# A minibinder and its variants against a DUF721 protein

The target was a DUF721 domain-containing protein from Flavobacteriales.

Target sequence: MYRKKYEKRTSNQQSLSELIDFIFKQAGKEELMLEVKAEIAWRKLMGTFLEQWTDKMEVKKGVIYLKINSPAMRNEIIYAKSKIIENINEELDKDYIYDLKIY

Starting binder sequence: DDVELDPEQEEAADALFDHLRSQMIATAKQMSEEAYLTVKRLFREDPDYVRSWRRKVRRFVKKYPVEGSLDDALSQFLGWLKQ

Folding the sequences together gives this model.
Amino acid sequence: MYRKKYEKRTSNQQSLSELIDFIFKQAGKEELMLEVKAEIAWRKLMGTFLEQWTDKMEVKKGVIYLKINSPAMRNEIIYAKSKIIENINEELDKDYIYDLKIY
Amino acid sequence: DDVELDPEQEEAADALFDHLRSQMIATAKQMSEEAYLTVKRLFREDPDYVRSWRRKVRRFVKKYPVEGSLDDALSQFLGWLKQ
Repeated sequence: MYRKKYEKRTSNQQSLSELIDFIFKQAGKEELMLEVKAEIAWRKLMGTFLEQWTDKMEVKKGVIYLKINSPAMRNEIIYAKSKIIENINEELDKDYIYDLKIY
Repeated sequence: DDVELDPEQEEAADALFDHLRSQMIATAKQMSEEAYLTVKRLFREDPDYVRSWRRKVRRFVKKYPVEGSLDDALSQFLGWLKQ
């Protein structure tokens, strides 16, 4: 009766996530998968703090595109650009993002 | 090129596929909007893709008795795919 406490079940969630990755790779959509993962990493690292300043965020072909609704925050992101890219790529465990553009 | 299933196996295969599809879409939705729309399109709007995955599930059910909860069956199916 007690073995149930830690055998756990979120394993389906992890296996399903791996299957989604495989499906994207098999379909020749490996870059779309990387774009999706970079988007997840952005949300994880920037959290709700940056959400209020961000009108739009998109990852395409290794570039993060941001529409920022605060001039002060825009300047902060520009100055931190290299560090943000480094942190995102560290989360991805891959040097995928190479630029960040604010429009 | 599909396997033949008895009525109980057919029911199990249909239930397992429906569960797989629901869980795939839910997992993709937690990842991103793009992943959600892509997986939803493939598993709900692409008949050939759906048929291909139904075939995989049917092959699994033919080979292994589906026992326990749908989550248990899904776990076994996902493990089988990795072989």

All structures and changes in binding described here were computed, and none was measured.

## Trial 1: A35K/L74A

The predicted outcome of A35K/L74A was better engagement of the target. In binder helix 2, Ala35 had touched target Val36. With the pose shifted, Lys35 lay against target Ile20 and Phe24 and formed a salt bridge with Asp21, using both its hydrocarbon stem and its charged tip. In helix 4, Ala74 gave up most of leucine's contact with target Asn12. Their separate effects were unresolved, and both swaps passed into the incumbent, the best design so far.

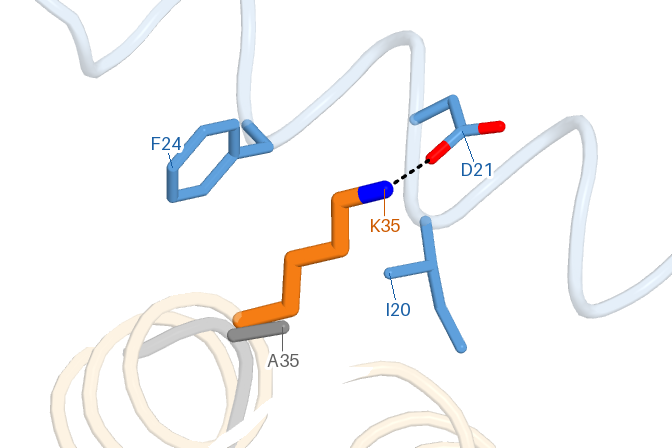
A35K near target Ile20, Asp21 and Phe24, with the old binder laid onto the new pose, the old side chain gray, the new one orange and target residues blue. The close-ups each come from a single predicted structure, whose polar contacts are dashed; the discussion ignores those that don't recur across predictions.

## Trial 2: F43L/E45Q

Once F43L/E45Q was in place, the binder was predicted to hold the target about as before. In binder helix 2, Phe43 had rested on target Ile23 and Glu45 had grazed target Lys60. Neither replacement kept a steady contact, suggesting that these interactions contributed little in this design. The incumbent stayed.

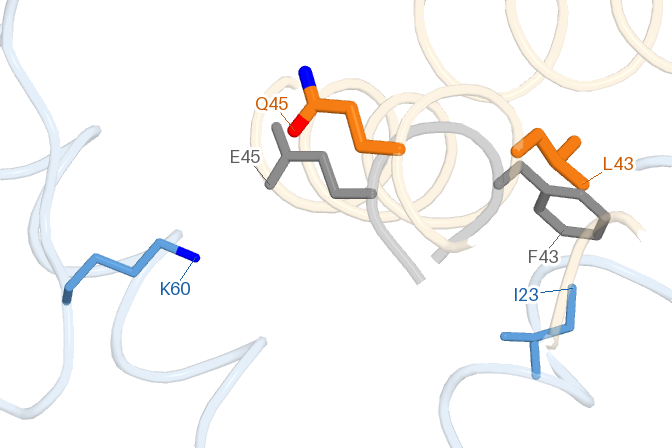
F43L/E45Q with target Ile23 and Lys60.

## Trial 3: E33L/E34Q

Once E33L/E34Q was introduced, the modelled interaction persisted essentially unaltered. At position 33 of binder helix 2, leucine stayed against target Ile40 but traded the salt bridge to Arg43 for simple packing. Binder Gln34 kept glutamate's contacts with target Phe24 and Ile40 while exchanging Lys37 for Met33. The acidic groups appeared dispensable, or the new packing offset their loss. Neither swap was kept.

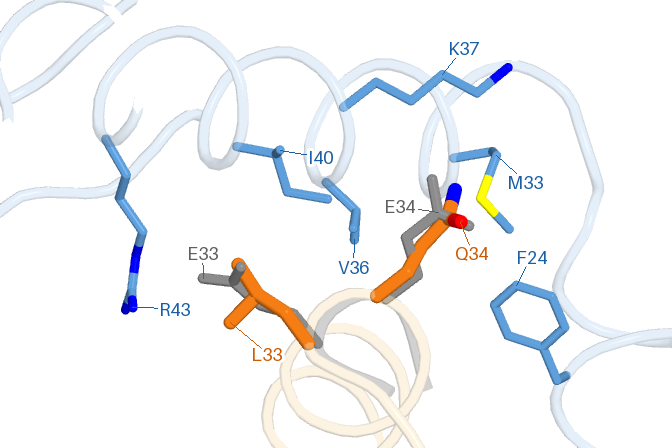
E33L/E34Q with target Phe24, Met33, Lys37, Ile40 and Arg43.

## Trial 4: K35Y

For this binder, K35Y was predicted to hinder binding. The variant could not be placed reliably on the target, so its contacts were unknown. Tyrosine offered a nonpolar surface for target Ile20 and Phe24, but no positive charge for Asp21. That missing charge, or the bulk of the ring, may have explained the loss. The incumbent retained Lys35.

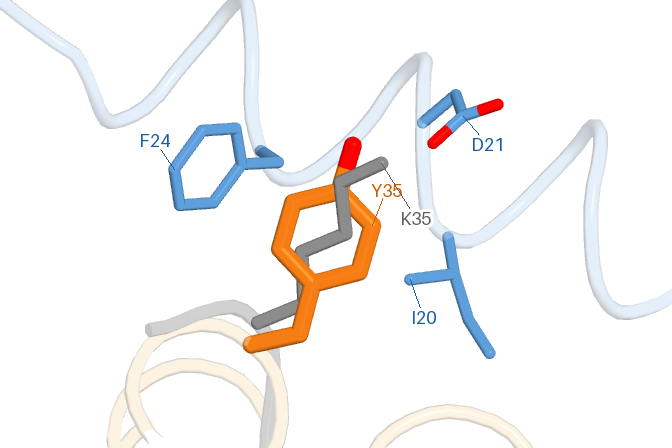
K35Y laid onto the earlier design's pose, with target Ile20, Asp21 and Phe24.

## Trial 5: T27Y/M31V

With T27Y/M31V, the binder was expected to bind far less tightly. In binder helix 1, Thr27 had met target Leu16 and Ile20, and Met31 had met target Ser17 and Ile20. No trustworthy pose emerged for the variant. Enlarging one side chain while shortening and branching its neighbor a turn away may have spoiled the fit between helices, though neither swap could be blamed alone. Both were dropped.

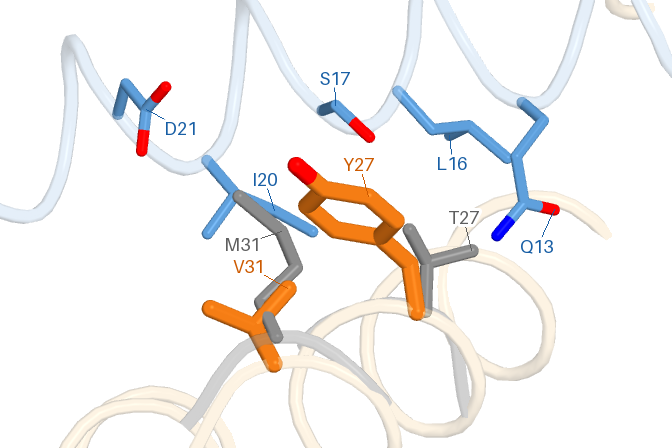
T27Y/M31V laid onto the earlier design's pose, with target Gln13, Leu16, Ser17, Ile20 and Asp21.

## Trial 6: M24V/K35N

The computed verdict on M24V/K35N was much weaker binding. Met24, in binder helix 1, had touched target Leu16, Leu19 and Ile20, while binder Lys35 had paired with target Asp21. Both replacements were shorter, and asparagine carried no charge. Lost reach or lost ion pairing could have mattered, but the variant's placement was too uncertain to tell. The incumbent stood.

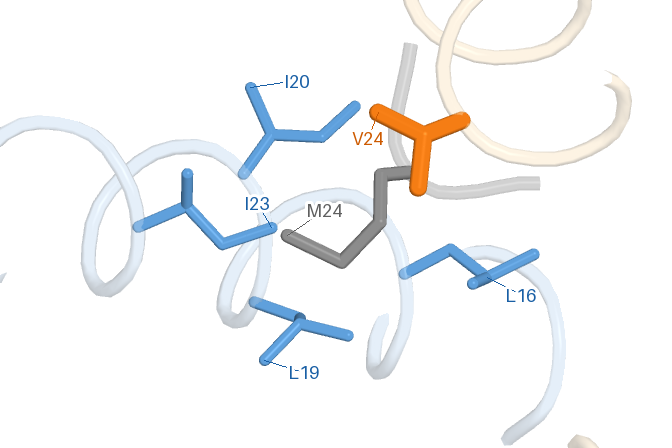
M24V with target Leu16, Leu19, Ile20 and Ile23.

## Trial 7: A28Y

The outcome of A28Y was a large loss in predicted engagement. Ala28, in binder helix 1, had touched target Ile20 with only a methyl group for a side chain, and the tyrosine variant yielded no dependable pose. Where alanine reaches its partner, the backbones are usually close, so there was probably no room for a ring. Alanine was retained.

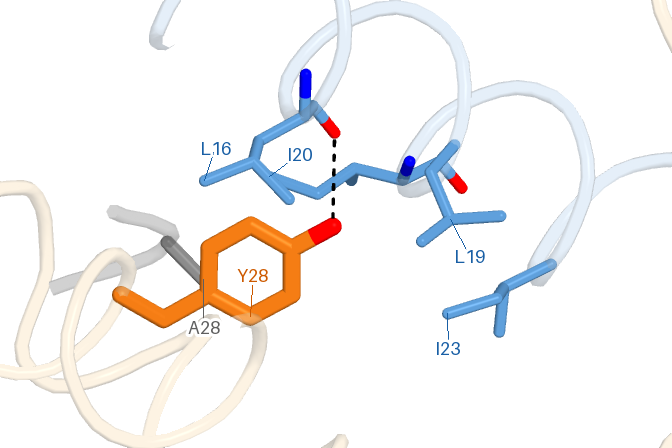
A28Y with target Leu16, Leu19, Ile20 and Ile23.

## Trial 8: R41K

Carrying R41K, the binder was predicted to bind much as before. Arg41, in binder helix 2, had leaned on target Leu32, formed a salt bridge with Glu35 and hydrogen-bonded to the Val59 backbone, close to the like charge of Lys60. Lysine lost the hydrogen bond, kept the rest and added target Val36. A long, positive side chain apparently sufficed, but the incumbent kept arginine.

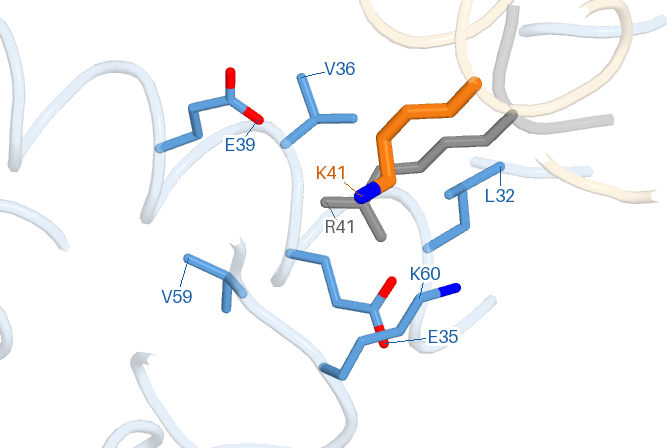
R41K with target Leu32, Glu35, Val36, Val59 and Lys60.

## Trial 9: Q23N/T38I

After Q23N/T38I was introduced, the computed interaction remained about as strong. In binder helix 1, the shorter Asn23 nearly lost touch with target Leu16. In helix 2, Ile38 kept threonine's contact with target Phe24 and also reached Leu32, Met33 and Val36. Elsewhere, binder Asp71 lost its backbone hydrogen bond with target Asn12. The gains and losses may have cancelled, or all may have been minor. Neither swap advanced.

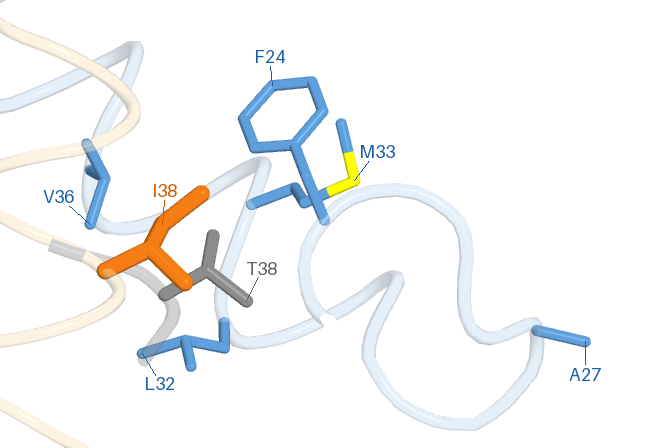
T38I with target Phe24, Leu32, Met33 and Val36.

## Trial 10: T38F

T38F greatly helped this binder's predicted binding. Where binder Thr38 had touched only target Phe24, phenylalanine met Ile23, Phe24, Lys29, Leu32 and Met33. Its broad ring probably filled a largely nonpolar hollow that the small, polar threonine had left open.

Binder Asp46 also gained a salt bridge with target Lys29, and binder Tyr49 reached target Ile23, while binder Met24 and Phe43 lost contacts. T38F joined A35K/L74A in the new incumbent.

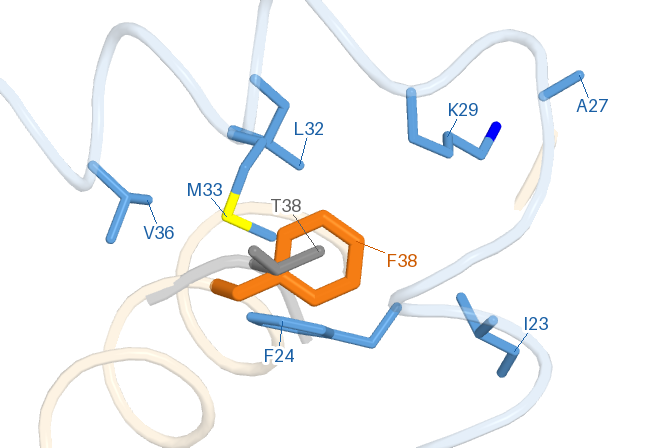
T38F with target Ile23, Phe24, Lys29, Leu32 and Met33.

## Trial 11: Y49R

With Y49R, the binder was expected to bind about as tightly. Tyr49, in binder helix 3, had lain against target Ile23, whereas arginine formed a salt bridge with target Glu30. The position seemed able to use either kind of partner, and the new ion pair brought no net advantage. The incumbent was unchanged.

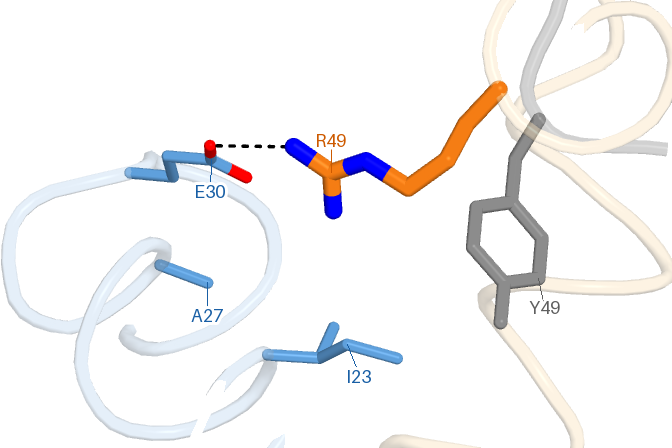
Y49R with target Ile23, Ala27 and Glu30.

## Trial 12: R41I

The verdict on R41I was a steep fall in predicted binding. Binder Ile41 touched target Val36 but lost arginine's packing with Leu32, salt bridge with Glu35 and hydrogen bond to Val59. Since lysine had done without that hydrogen bond at no evident cost, the likelier needs were positive charge and reach. The swap was discarded.

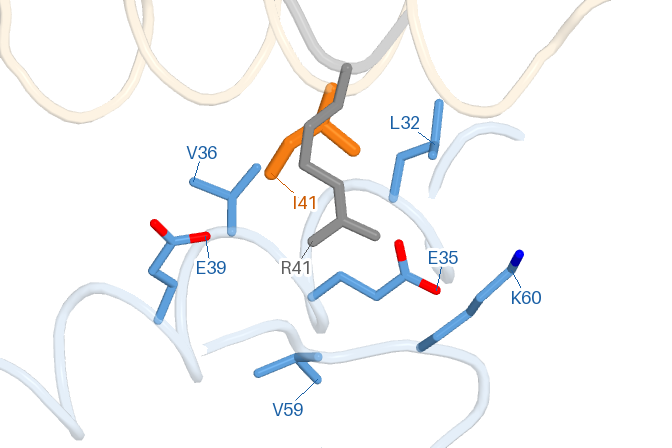
R41I with target Leu32, Glu35, Val36, Val59 and Lys60.

## Trial 13: T27Y

The outcome of T27Y alone was a loss in modelled engagement. Binder Tyr27 kept threonine's contacts with target Leu16, Ser17 and Ile20 and added Gln13, while binder Val39 parted from target Ile20. These contacts did not clearly explain the decline, though the ring may have disturbed the neighboring fit. The result suggested that T27Y had contributed to the loss in trial 5. Threonine stayed.

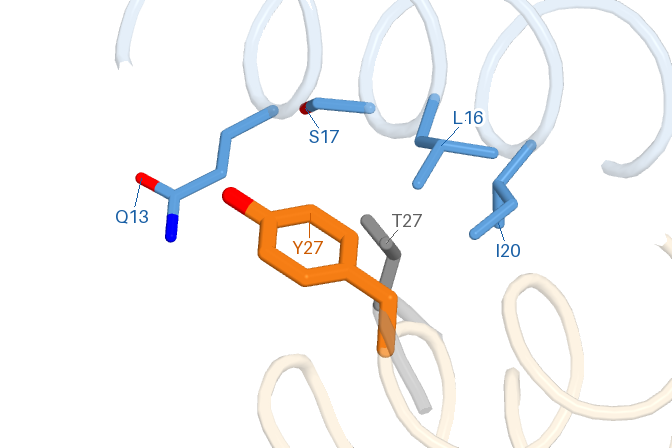
T27Y with target Gln13, Leu16, Ser17 and Ile20.

## Trial 14: A74L

Once A74L restored the starting residue, the binder was predicted to hold the target more tightly. Ala74, in binder helix 4, had made no lasting contact. Leucine reached target Asn12 again, plausibly supporting this end of the interface, although binder Gln23 lost touch with target Leu16. The swap entered the incumbent. It also implied that A35K had driven the gain in trial 1, despite L74A.

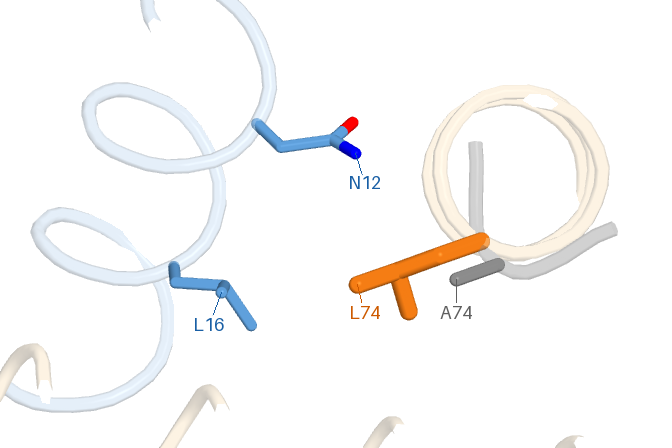
A74L with target Asn12 and Leu16.

## Trial 15: M24V

When M24V was introduced alone, the predicted interaction held roughly steady. Binder position 24 exchanged target Leu19 for Ile20, remaining on the same nonpolar face, while other contacts came and went. This tolerance pointed to K35N as the likelier cause of the loss in trial 6, although the incumbent had changed since then. Methionine was kept.

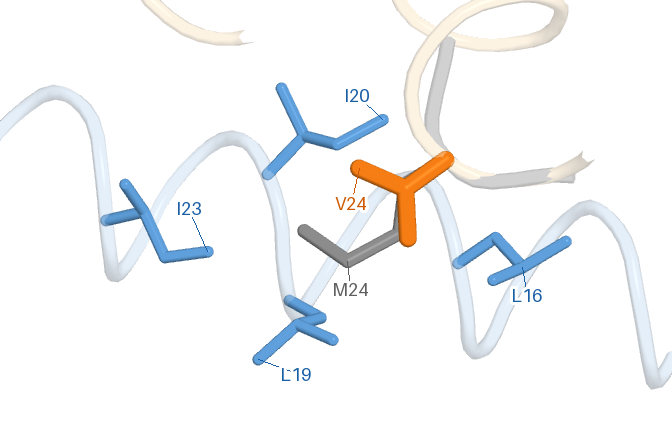
M24V with target Leu16, Leu19, Ile20 and Ile23.

## Trial 16: Q30E/F38L

For this binder, Q30E/F38L severely hindered predicted binding. Gln30, in binder helix 1, had only brushed target Gln13, and glutamate found no steady partner. Binder Leu38 kept most of phenylalanine's neighbors but exchanged target Lys29 for Ala27, and binder Leu42 also lost target Lys29.

Removal of the ring seemed the likelier cause, since leucine can touch similar residues while filling less space. An effect of the added charge could not be excluded, however. Neither swap was kept.

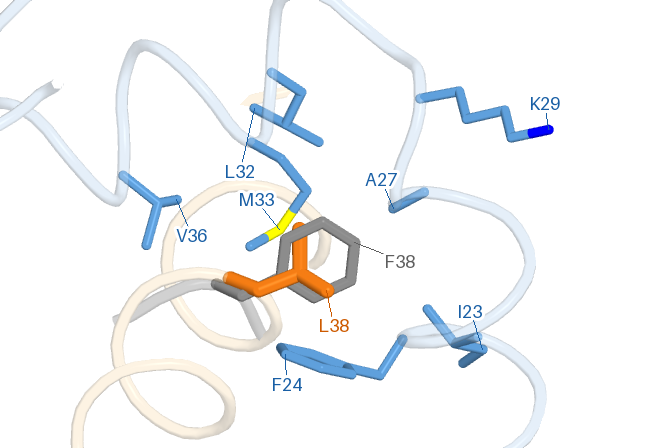
F38L with target Ile23, Phe24, Ala27, Lys29, Leu32 and Met33.

## Trial 17: D71E

The computed verdict on D71E was essentially steady binding. In binder helix 4, Glu71 preserved aspartate's backbone hydrogen bond with target Asn12 and made a further hydrogen bond to that residue. Such bonds compete with water, which may be why the addition earned nothing evident. The incumbent remained.

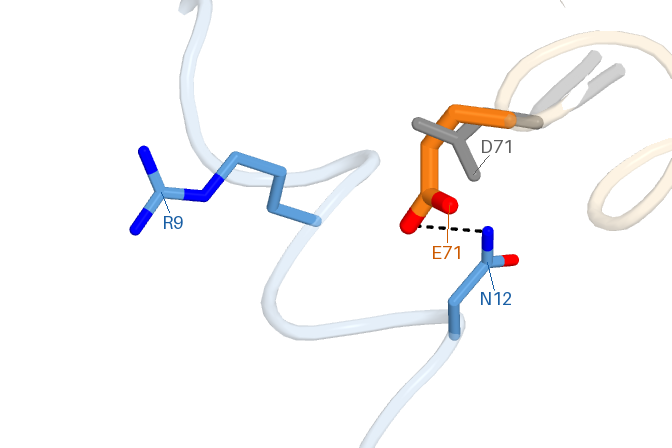
D71E with target Arg9 and Asn12.

## The final design: A35K/T38F

The best design overall was the incumbent from trial 14, predicted to bind far better than the start. With Leu74 restored, it differed from the starting binder only by A35K/T38F.

Final binder sequence: DDVELDPEQEEAADALFDHLRSQMIATAKQMSEEKYLFVKRLFREDPDYVRSWRRKVRRFVKKYPVEGSLDDALSQFLGWLKQ

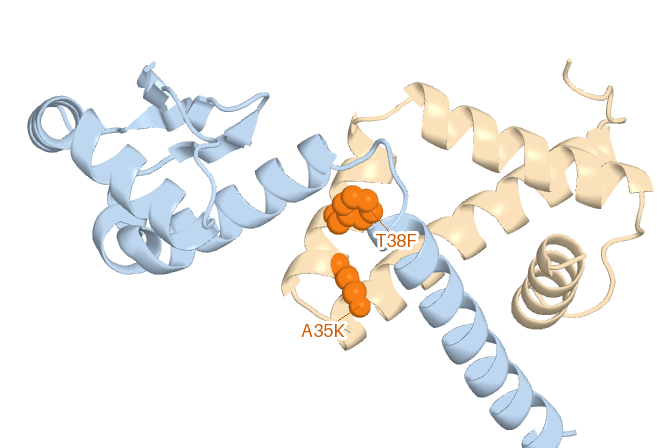
The whole final complex, with the target pale blue, the binder pale orange and the A35K/T38F side chains as orange spheres.

## What this target wants from a binder

The predictions favored an interface centered on binder helix 2. Position 38 did best with phenylalanine, set among target Ile23, Phe24, Lys29, Leu32 and Met33; isoleucine and leucine, each tried alongside another swap, did not match it. Position 35 favored lysine, lying across target Ile20 and Phe24 and pairing with Asp21. Position 41 favored a long, positive side chain, arginine or lysine, facing target Glu35.

Around this center, the models preferred compact residues in binder helix 1, with Thr27 and Ala28 near target Ile20, and leucine over alanine at binder position 74, against target Asn12. Binder position 24 accepted methionine or valine, and the swaps tried at 33, 34, 43, 45, 49 and 71, some of them in pairs, made little difference.

The predictions argued against tyrosine at binder positions 27, 28 and 35, against giving up the long, positive side chains at 35 and 41, and probably against removing the ring at 38. Extra contacts alone did not ensure a gain: predicted binding improved where a side chain's size, shape and charge appeared to suit its site.